Biochemist: The target is a putative pre-16S rRNA nuclease from Bacillota: MKAMGLDIGSVTIGVALSDALKMIANAYTVIRYQTEGDEVIQQIVDIIVENEVDEIVIGMPYHMNKDESEGCLRSKRFKEAIEKKIKVKISFMDERLSTVSAQKSLIDFDLSRKKRKKIVDKIAATIILQNYLDARK

The starting nanobody, numbered sequentially like the target, is: QVQLVQSGGGLVQAGGSLRLSCAASVRLSSLLSIGWYRQAPGKQRELVADIILGDDILYADSGKGRFTISRDNAKNTVYLQMNRLKPEDTAVYYCHALWFLGGFHSAWGQGTQVTVSS

The two are predicted to dock like this:
């Protein structure tokens, strides 16, 4: 069974899936939505069922001072809505640690600060999931 | 493992043009970035131009307005068109790719010499 990573934005949701051994995270799709509601939650549930997902990690975009942002509240709402529809393990992971760690690992590649940020923003769900899988080993 | 094979360098007089090519062993869409760096004798390697996933392009100031990066997805190849070349553009030019597979990885092309005579 696979793990899923979610980067839940205000109008898009980045989705990443692992392999069956839960070793490698890959980008899967981007869900575009206008309003929070049953339609977008059902799309997530459909991905869970189709790919035999038994585990989800959702990014928490805390402020750097650790205060919760609007994005954190949104992530919590999505967790609760998914749990009402399907039994699956859902964990949160602090996006500050994921993005800071990813940017630091890119420093050894001699990339500019602007380039590192562009790279990290484009694969956020994949980075979140990969870090989650690595941390539990 | 990503391999990058470069071509197109050489000797050119100041004011001339060259086009560098870099063929990747994978589809360009699987890369987070691909672009060009250069290293002149006694200097550190520096960015020239870069294509980042989603068609974001970065140019270093030294070649801005004279250098154009482009790609051919069907051939898995990126190009650097260099116009109005100056002696200070003399360097070894390297293709560079970055990708993500369980972590960040990168590869460099073999390098190609560009020499601009006055």
């Amino acid at each position: 069974m696979k793990a899923m990573g979610l980067d839940i934005g205000s109008v898009t949701i980045g989705v990443a899936l692992s392999d069956a051994l839960k070793m490698i995270a890959n980008a899967y799709t981007v869900i575009r939505y206008q309003t929070e509601g049953d339609e977008v939650i059902q799309q997530i549930v459909d991905i869970i069922v189709e790919n035999e997902v038994d585990e989800i990690v959702i990014g928490m975009p805390y402020h750097m001072n650790k205060d919760e942002s609007e994005g954190c509240l949104r992530s919590k709402r999505f967790k609760e809505a998914i749990e009402k529809k399907i039994k699956v393990k859902i964990s949160f992971m602090d996006e500050r640690l994921s993005t800071v760690s990813a940017q630091k690992s890119l420093i050894d590649f001699d990339l500019s600060r602007k380039k590192r940020k562009k790279i990290v923003d484009k694969i956020a769900a994949t980075i979140i999931l990969q870090n989650y899988l690595d941390a539990r080993k | 493992q990503v391999q990058l094979v470069q071509s197109g360098g050489g000797l050119v007089q100041a004011g001339g043009s060259l086009r560098l090519s870099c063929a990747a062993s994978v589809r360009l869409s699987s890369l987070l970035s691909i672009g060009w760096y250069r290293q002149a004798p006694g200097k550190q390697r520096e960015l020239v131009a870069d294509i980042i996933l989603g068609d974001d392009i970065l140019y270093a100031d030294s070649g801005k307005g004279r250098f154009t990066i482009s790609r051919d997805n069907a051939k898995n190849t990126v190009y650097l068109q260099m116009n109005r070349l100056k002696p200070e553009d003399t360097a070894v030019y390297y293709c560079h790719a970055l990708w993500f597979l369980g972590g960040f990885h990168s590869a460099w092309g073999q390098g190609t010499q560009v020499t601009v005579s006055s």

Structural biologist: All structures and binding effects here are computed rather than measured.

Biochemist: Does the nanobody mutant with Ile52 to Met, His105 to Ile and Ser106 to Tyr exceed, retain or fall short of the starting binding?

Structural biologist: It is predicted to fall short. Met52 in CDR2 adds target Ile119 to its Lys118 contact. In CDR3, Ile105 loses a faint touch on target Phe109, which Tyr106 still meets. These contacts don't explain the decline.

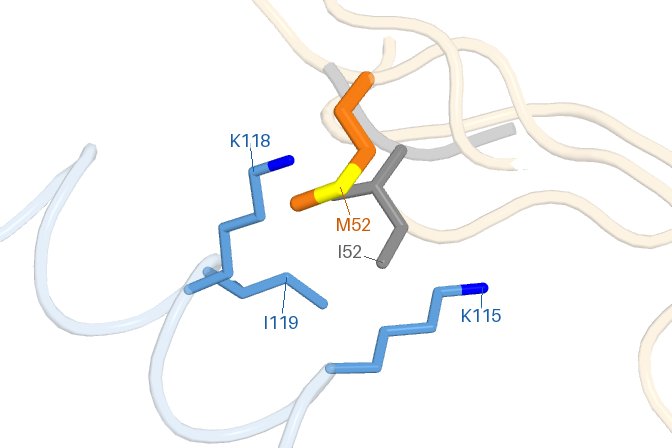
Ile52 to Met near target Lys115, Lys118 and Ile119, with the old side chain gray, the new orange and target residues blue. Throughout, dashed lines are the polar contacts of just the one model drawn; the text follows the consensus of the predictions, so the two can differ.

Biochemist: Do Ile57 to Leu, Leu58 to Glu and Leu101 to Tyr cost us binding?

Structural biologist: No, predicted binding improves, making this the best design so far. Tyr101 settles against target Ile24, which leucine only grazed. Glu58 gives up close contact with target Lys114, Lys115 and Lys118, though its charge may suit them. Position 57 stays off the interface.

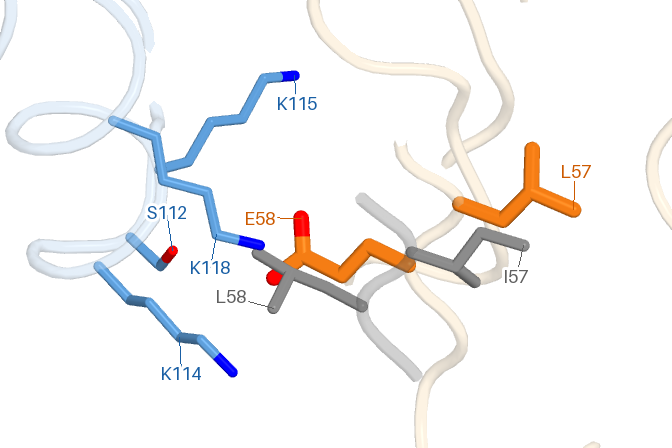
Leu58 to Glu and Ile57 to Leu, with target Ser112, Lys114, Lys115 and Lys118.

Biochemist: Can Leu32 to Val, Leu98 to Val and Phe100 to Leu out-bind that design?

Structural biologist: No, the prediction falls far short. Phe100 spanned target Ile123, Thr126, Ile127 and Gln130; leucine keeps only Thr126. Val98 withdraws from target Leu106 and Phe109, while Val32 keeps its contacts. Smaller side chains probably underfill this largely hydrophobic surface.

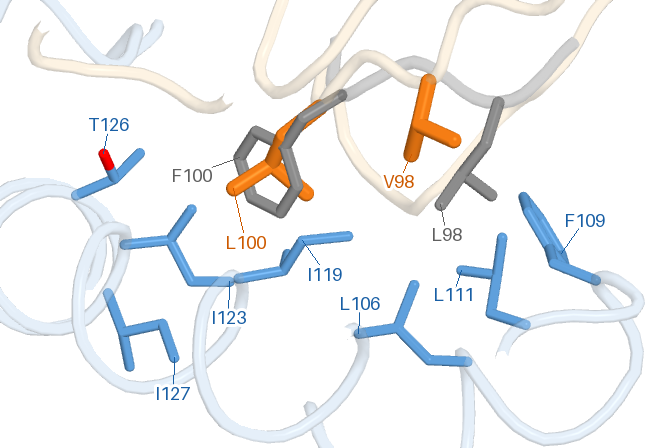
Phe100 to Leu and Leu98 to Val, with target Leu106, Phe109, Ile123, Thr126 and Ile127.

Biochemist: Which way does binding move with Leu32 to Phe, Leu53 to Tyr and Glu58 to Trp?

Structural biologist: Sharply downward in the prediction, with no reliable placement of the nanobody. Leu32 in CDR1 lay against target Ile119 and Ile123, and Leu53 against target Lys122. The rings may crowd these sites, but that is uncertain.

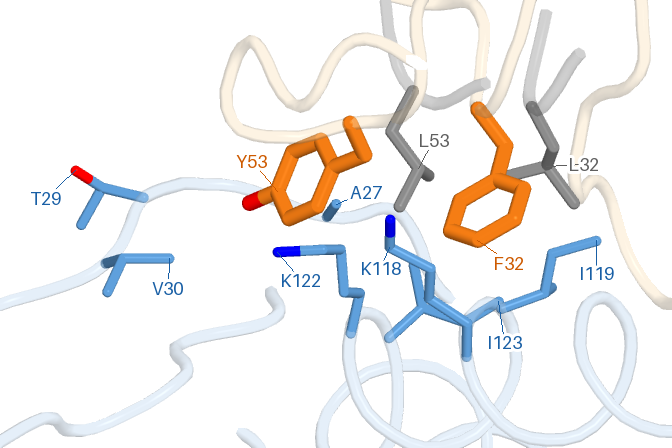
Leu53 to Tyr and Leu32 to Phe, with target Lys118, Ile119, Lys122 and Ile123.

Biochemist: How do Tyr101 to Asn, Phe104 to Val and Ser106 to Tyr compare?

Structural biologist: Predicted binding falls far short, again without a trustworthy arrangement. Phe104 nestled among target Ala102, Leu106, Phe109, Ile119 and Ile123. Valine would plausibly leave a cavity there, though the other substitutions may contribute.

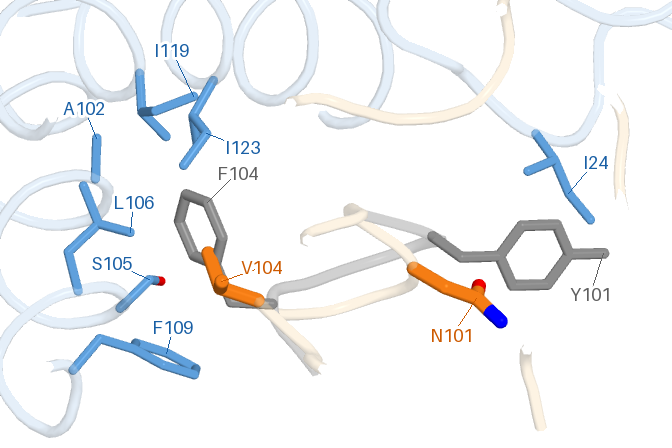
Phe104 to Val and Tyr101 to Asn, with target Ile24, Leu106, Phe109, Ile119 and Ile123.

Biochemist: Is there a cost to Glu58 to Leu, Tyr101 to Ser and Ser106 to His?

Structural biologist: No, predicted binding roughly holds, and the best design so far stands. Ser101 lets go of target Ile24, Leu58 returns to target Lys114 and Lys115, and His106 keeps target Phe109. Nanobody Asp56 regains a salt bridge to target Lys122, so gains and losses may cancel.

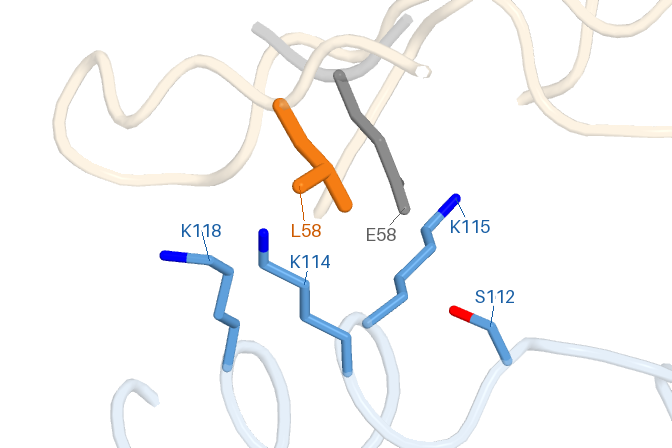
Glu58 to Leu, with target Ser112, Lys114, Lys115 and Lys118.

Biochemist: Can Leu32 to Phe, Phe100 to Lys and Gly102 to Glu bind better?

Structural biologist: No, they are predicted to do far worse, with no dependable binding position. Lys100 puts a charge where a ring covered target Ile123 and Ile127, a likely mismatch, although Phe32 and Glu102 could share the blame.

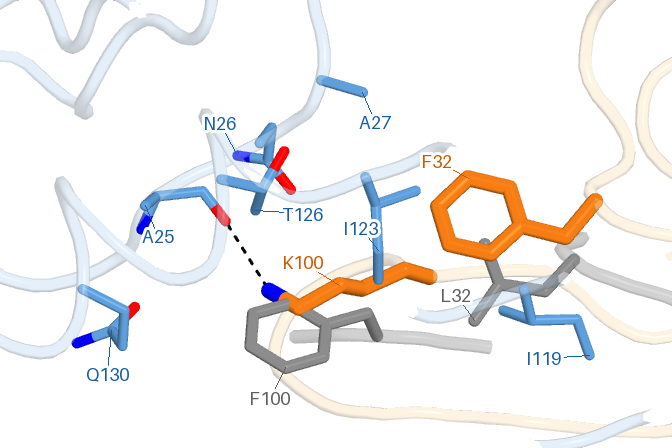
Phe100 to Lys and Leu32 to Phe, with target Ile119, Ile123, Thr126 and Gln130.

Biochemist: What direction do Glu58 to Tyr, Tyr101 to Phe and Gly102 to Thr take?

Structural biologist: Downward, as modelled. Tyr58 loses glutamate's slight contacts, Phe101 keeps target Ile24, and Thr102 leans on target Gln130, which glycine only brushed. The loop may need glycine's flexibility more than that contact.

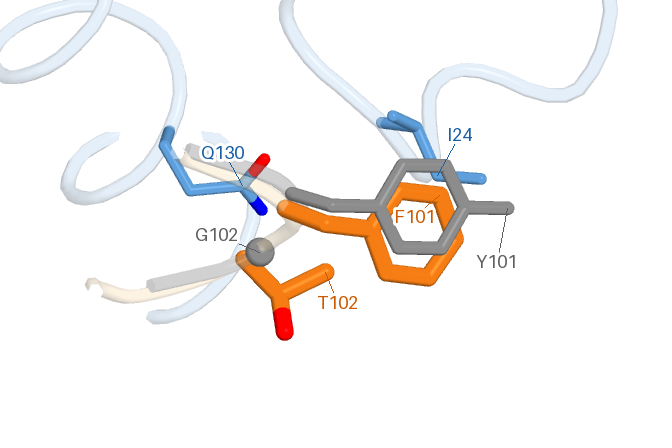
Gly102 to Thr and Tyr101 to Phe, with target Ile24 and Gln130.

Biochemist: Do Leu53 to Glu, Gly102 to Leu and His105 to Met retain binding?

Structural biologist: They fall short in the prediction. Glu53 trades packing against target Lys122 for a backbone hydrogen bond. Leu102 rests on target Ile24, and Met105, like histidine, merely skims target Phe109. Losing Leu53's packing or the glycine may matter.

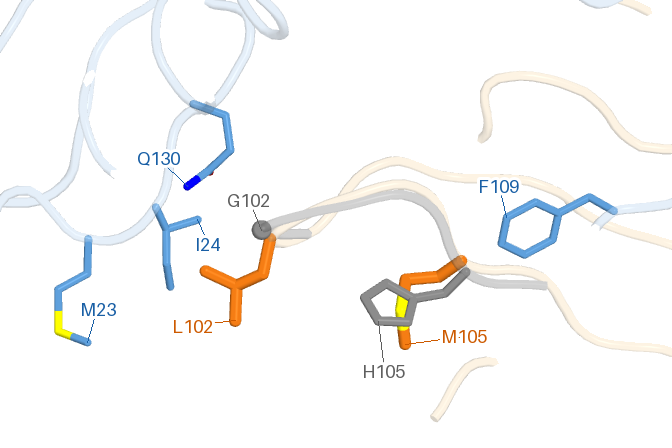
Gly102 to Leu and His105 to Met, with target Met23, Ile24, Phe109 and Gln130.

Biochemist: Do we lose anything with Asp50 to Tyr, Leu53 to Tyr and Leu98 to Phe?

Structural biologist: Yes, predicted binding drops. Tyr50 cannot keep aspartate's salt bridge to target Lys115, and Tyr53 loosens from target Lys122. Phe98 newly reaches target Leu111 and Ile119, but nanobody Leu32 and Phe104 lose Ile119, perhaps displaced by the ring.

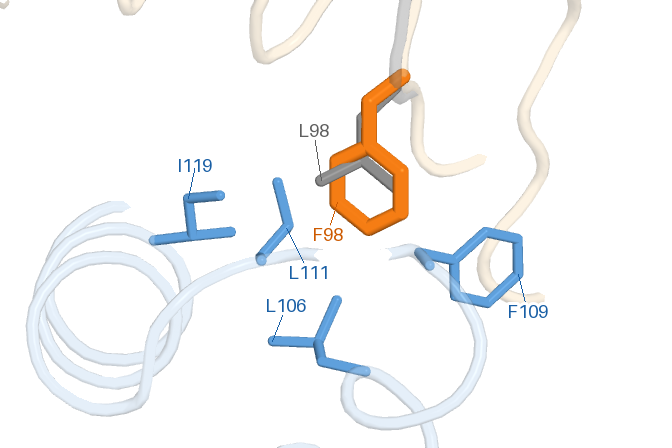
Leu98 to Phe, with target Leu106, Phe109, Leu111 and Ile119.

Biochemist: Can Ser33 to Thr, Asp56 to Trp and Leu57 to Ile out-bind the best design so far?

Structural biologist: Yes, by prediction, and all are carried forward. Trp56 swaps a salt bridge to target Lys118 for packing against it and Lys114, presumably along their nonpolar stems. Thr33 loses serine's hydrogen bond to target Lys115, but nanobody Glu58 now pairs with that lysine. Ile57 makes no lasting contact.

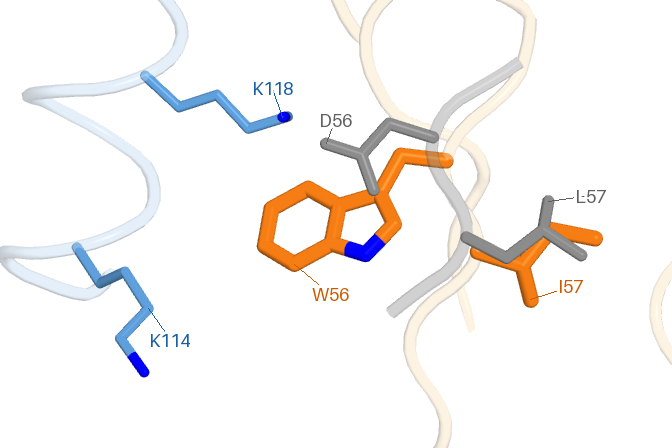
Asp56 to Trp and Leu57 to Ile, with target Lys114 and Lys118.

Biochemist: Where does binding go with Thr33 to Ser, Trp56 to Asp and Ser106 to His?

Structural biologist: Upward in the prediction, giving a new best design so far. Ser33 recovers its hydrogen bond to target Lys115 and Asp56 its salt bridge to target Lys118, while Glu58's bridge disappears. His106 stays against target Phe109, and nanobody Leu98 and Phe104 broaden their hydrophobic contacts. Since Ser33 and Asp56 are reversions, His106 plausibly helps, though it isn't isolated.

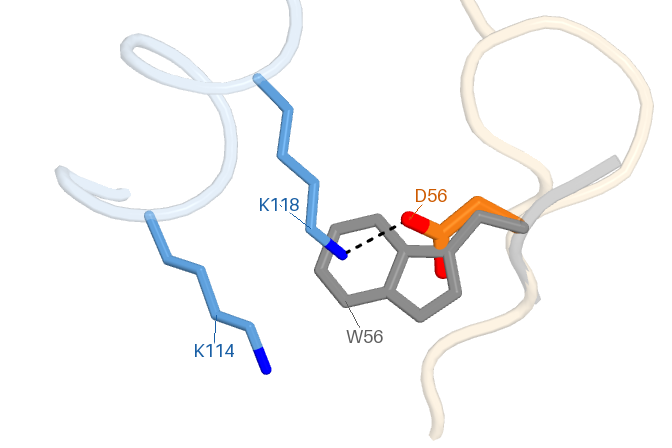
Trp56 to Asp, with target Lys114 and Lys118.

Biochemist: How do Ser33 to Asn, Leu53 to Lys and Gly102 to Arg measure up?

Structural biologist: They are expected to fall short. Asn33 loses the hydrogen bond to target Lys115. Lys53 pulls away from target Lys118, Ile119 and Lys122, possibly through charge repulsion. Arg102 meets target Ile24 and Gln130, apparently without compensating.

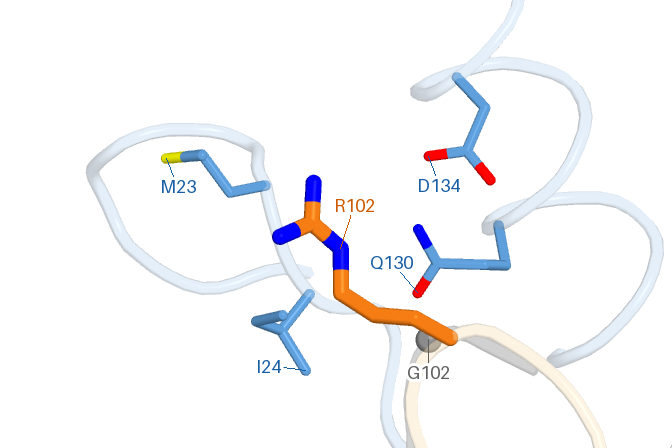
Gly102 to Arg, with target Met23, Ile24, Gln130 and Asp134.

Biochemist: Do Leu53 to Glu, Glu58 to Leu and Gly102 to Asn cost binding?

Structural biologist: Yes, modelled binding declines. Leu58 lies along target Lys114 and Lys118, and Asn102 hydrogen-bonds to target Gln130. But Glu53 replaces leucine's broad packing with a backbone hydrogen bond to target Lys122. With both charges faring poorly, position 53 seems to prefer a nonpolar side chain.

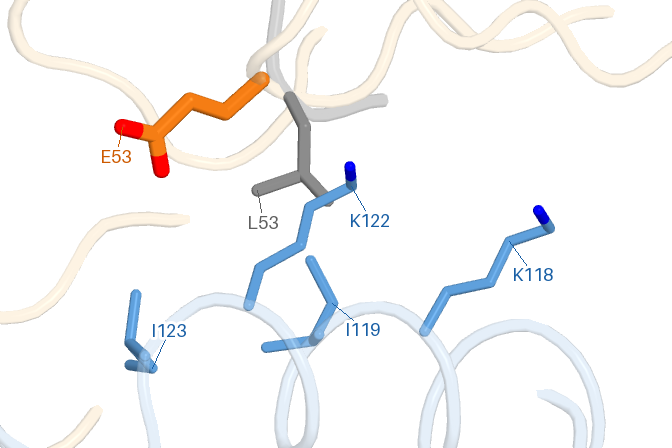
Leu53 to Glu, with target Lys118, Ile119, Lys122 and Ile123.

Biochemist: Can Glu58 to Leu, Tyr101 to Val and His106 to Glu do better?

Structural biologist: No, predicted binding is far weaker. Leu58 settles against the target lysines, Val101 keeps target Ile24, and Glu106 keeps target Phe109. The contacts explain little, though a carboxylate may be unwelcome beside that ring.

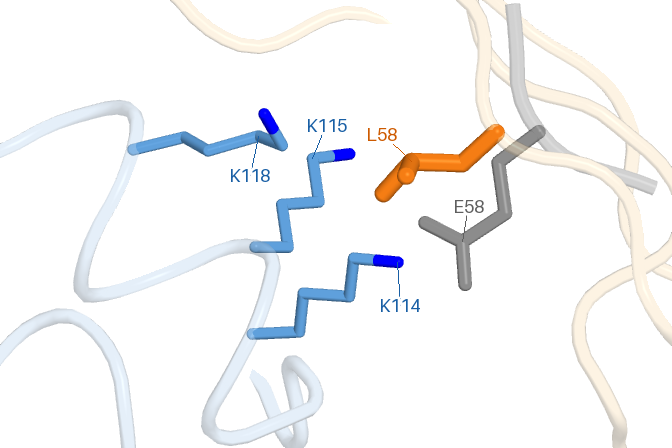
Glu58 to Leu, with target Lys114, Lys115 and Lys118.

Biochemist: Which way do Leu32 to Asp, Ser33 to Thr and Leu98 to Ile push binding?

Structural biologist: Steeply downward, as computed. Asp32 largely abandons target Ile119 and Ile123, and Ile98 keeps Leu111 but loses Leu106, Phe109 and Ile119 on the target. Thr33 loses the hydrogen bond, and Asp56 its salt bridge. Thr33 appeared in an improved mutant, so the lost leucines are likelier causes.

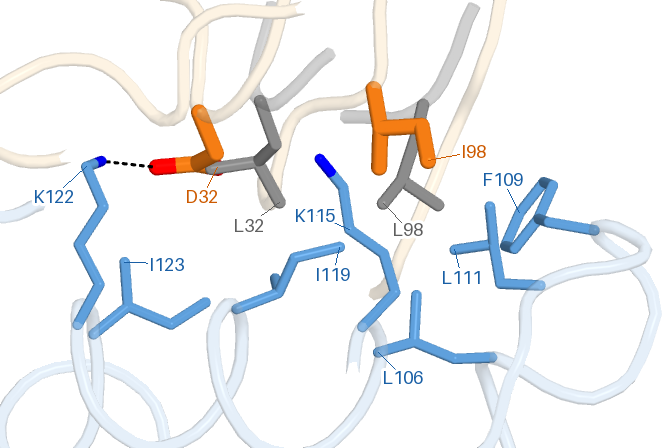
Leu98 to Ile and Leu32 to Asp, with target Leu106, Phe109, Leu111, Ile119 and Ile123.

Biochemist: Which design is best overall?

Structural biologist: The one carrying Leu58 to Glu, Leu101 to Tyr and Ser106 to His, predicted to bind far better than the start, with a confidently modelled interface: QVQLVQSGGGLVQAGGSLRLSCAASVRLSSLLSIGWYRQAPGKQRELVADIILGDDIEYADSGKGRFTISRDNAKNTVYLQMNRLKPEDTAVYYCHALWFYGGFHHAWGQGTQVTVSS

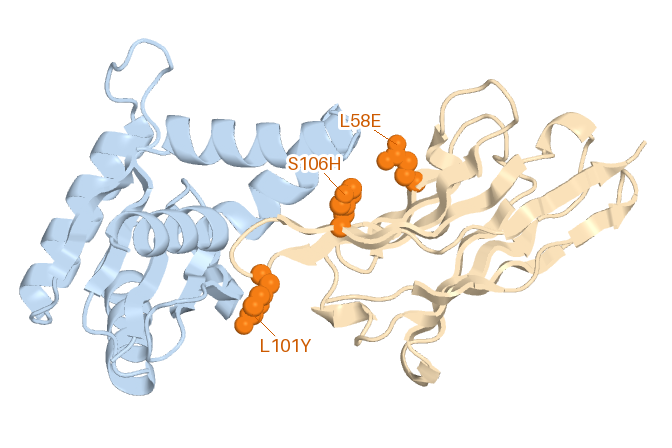
The final complex, with the target pale blue, the nanobody pale orange and side chains differing from the start as orange spheres.

Biochemist: What does this target want from a binder?

Structural biologist: The predictions favor hydrophobic coverage of the target's helical face around Leu106, Phe109, Ile119, Ile123 and Ile127, supplied by nanobody leucines at 32 and 98 and phenylalanines at 100 and 104. At the edges, they favor Tyr101 against target Ile24 and His106 against target Phe109.

For the target's lysines, they favor nanobody Ser33 and Asp50 bonding to Lys115, Asp56 pairing with Lys118, and Leu53 lying along Lys118 and Lys122. Position 56 can also accommodate tryptophan, and Glu58 is retained without a steady contact.

They disfavor shrinking or charging the hydrophobic anchors, enlarging the leucines into rings, and replacing Leu53 or Gly102, although these substitutions always came in groups, leaving individual effects uncertain.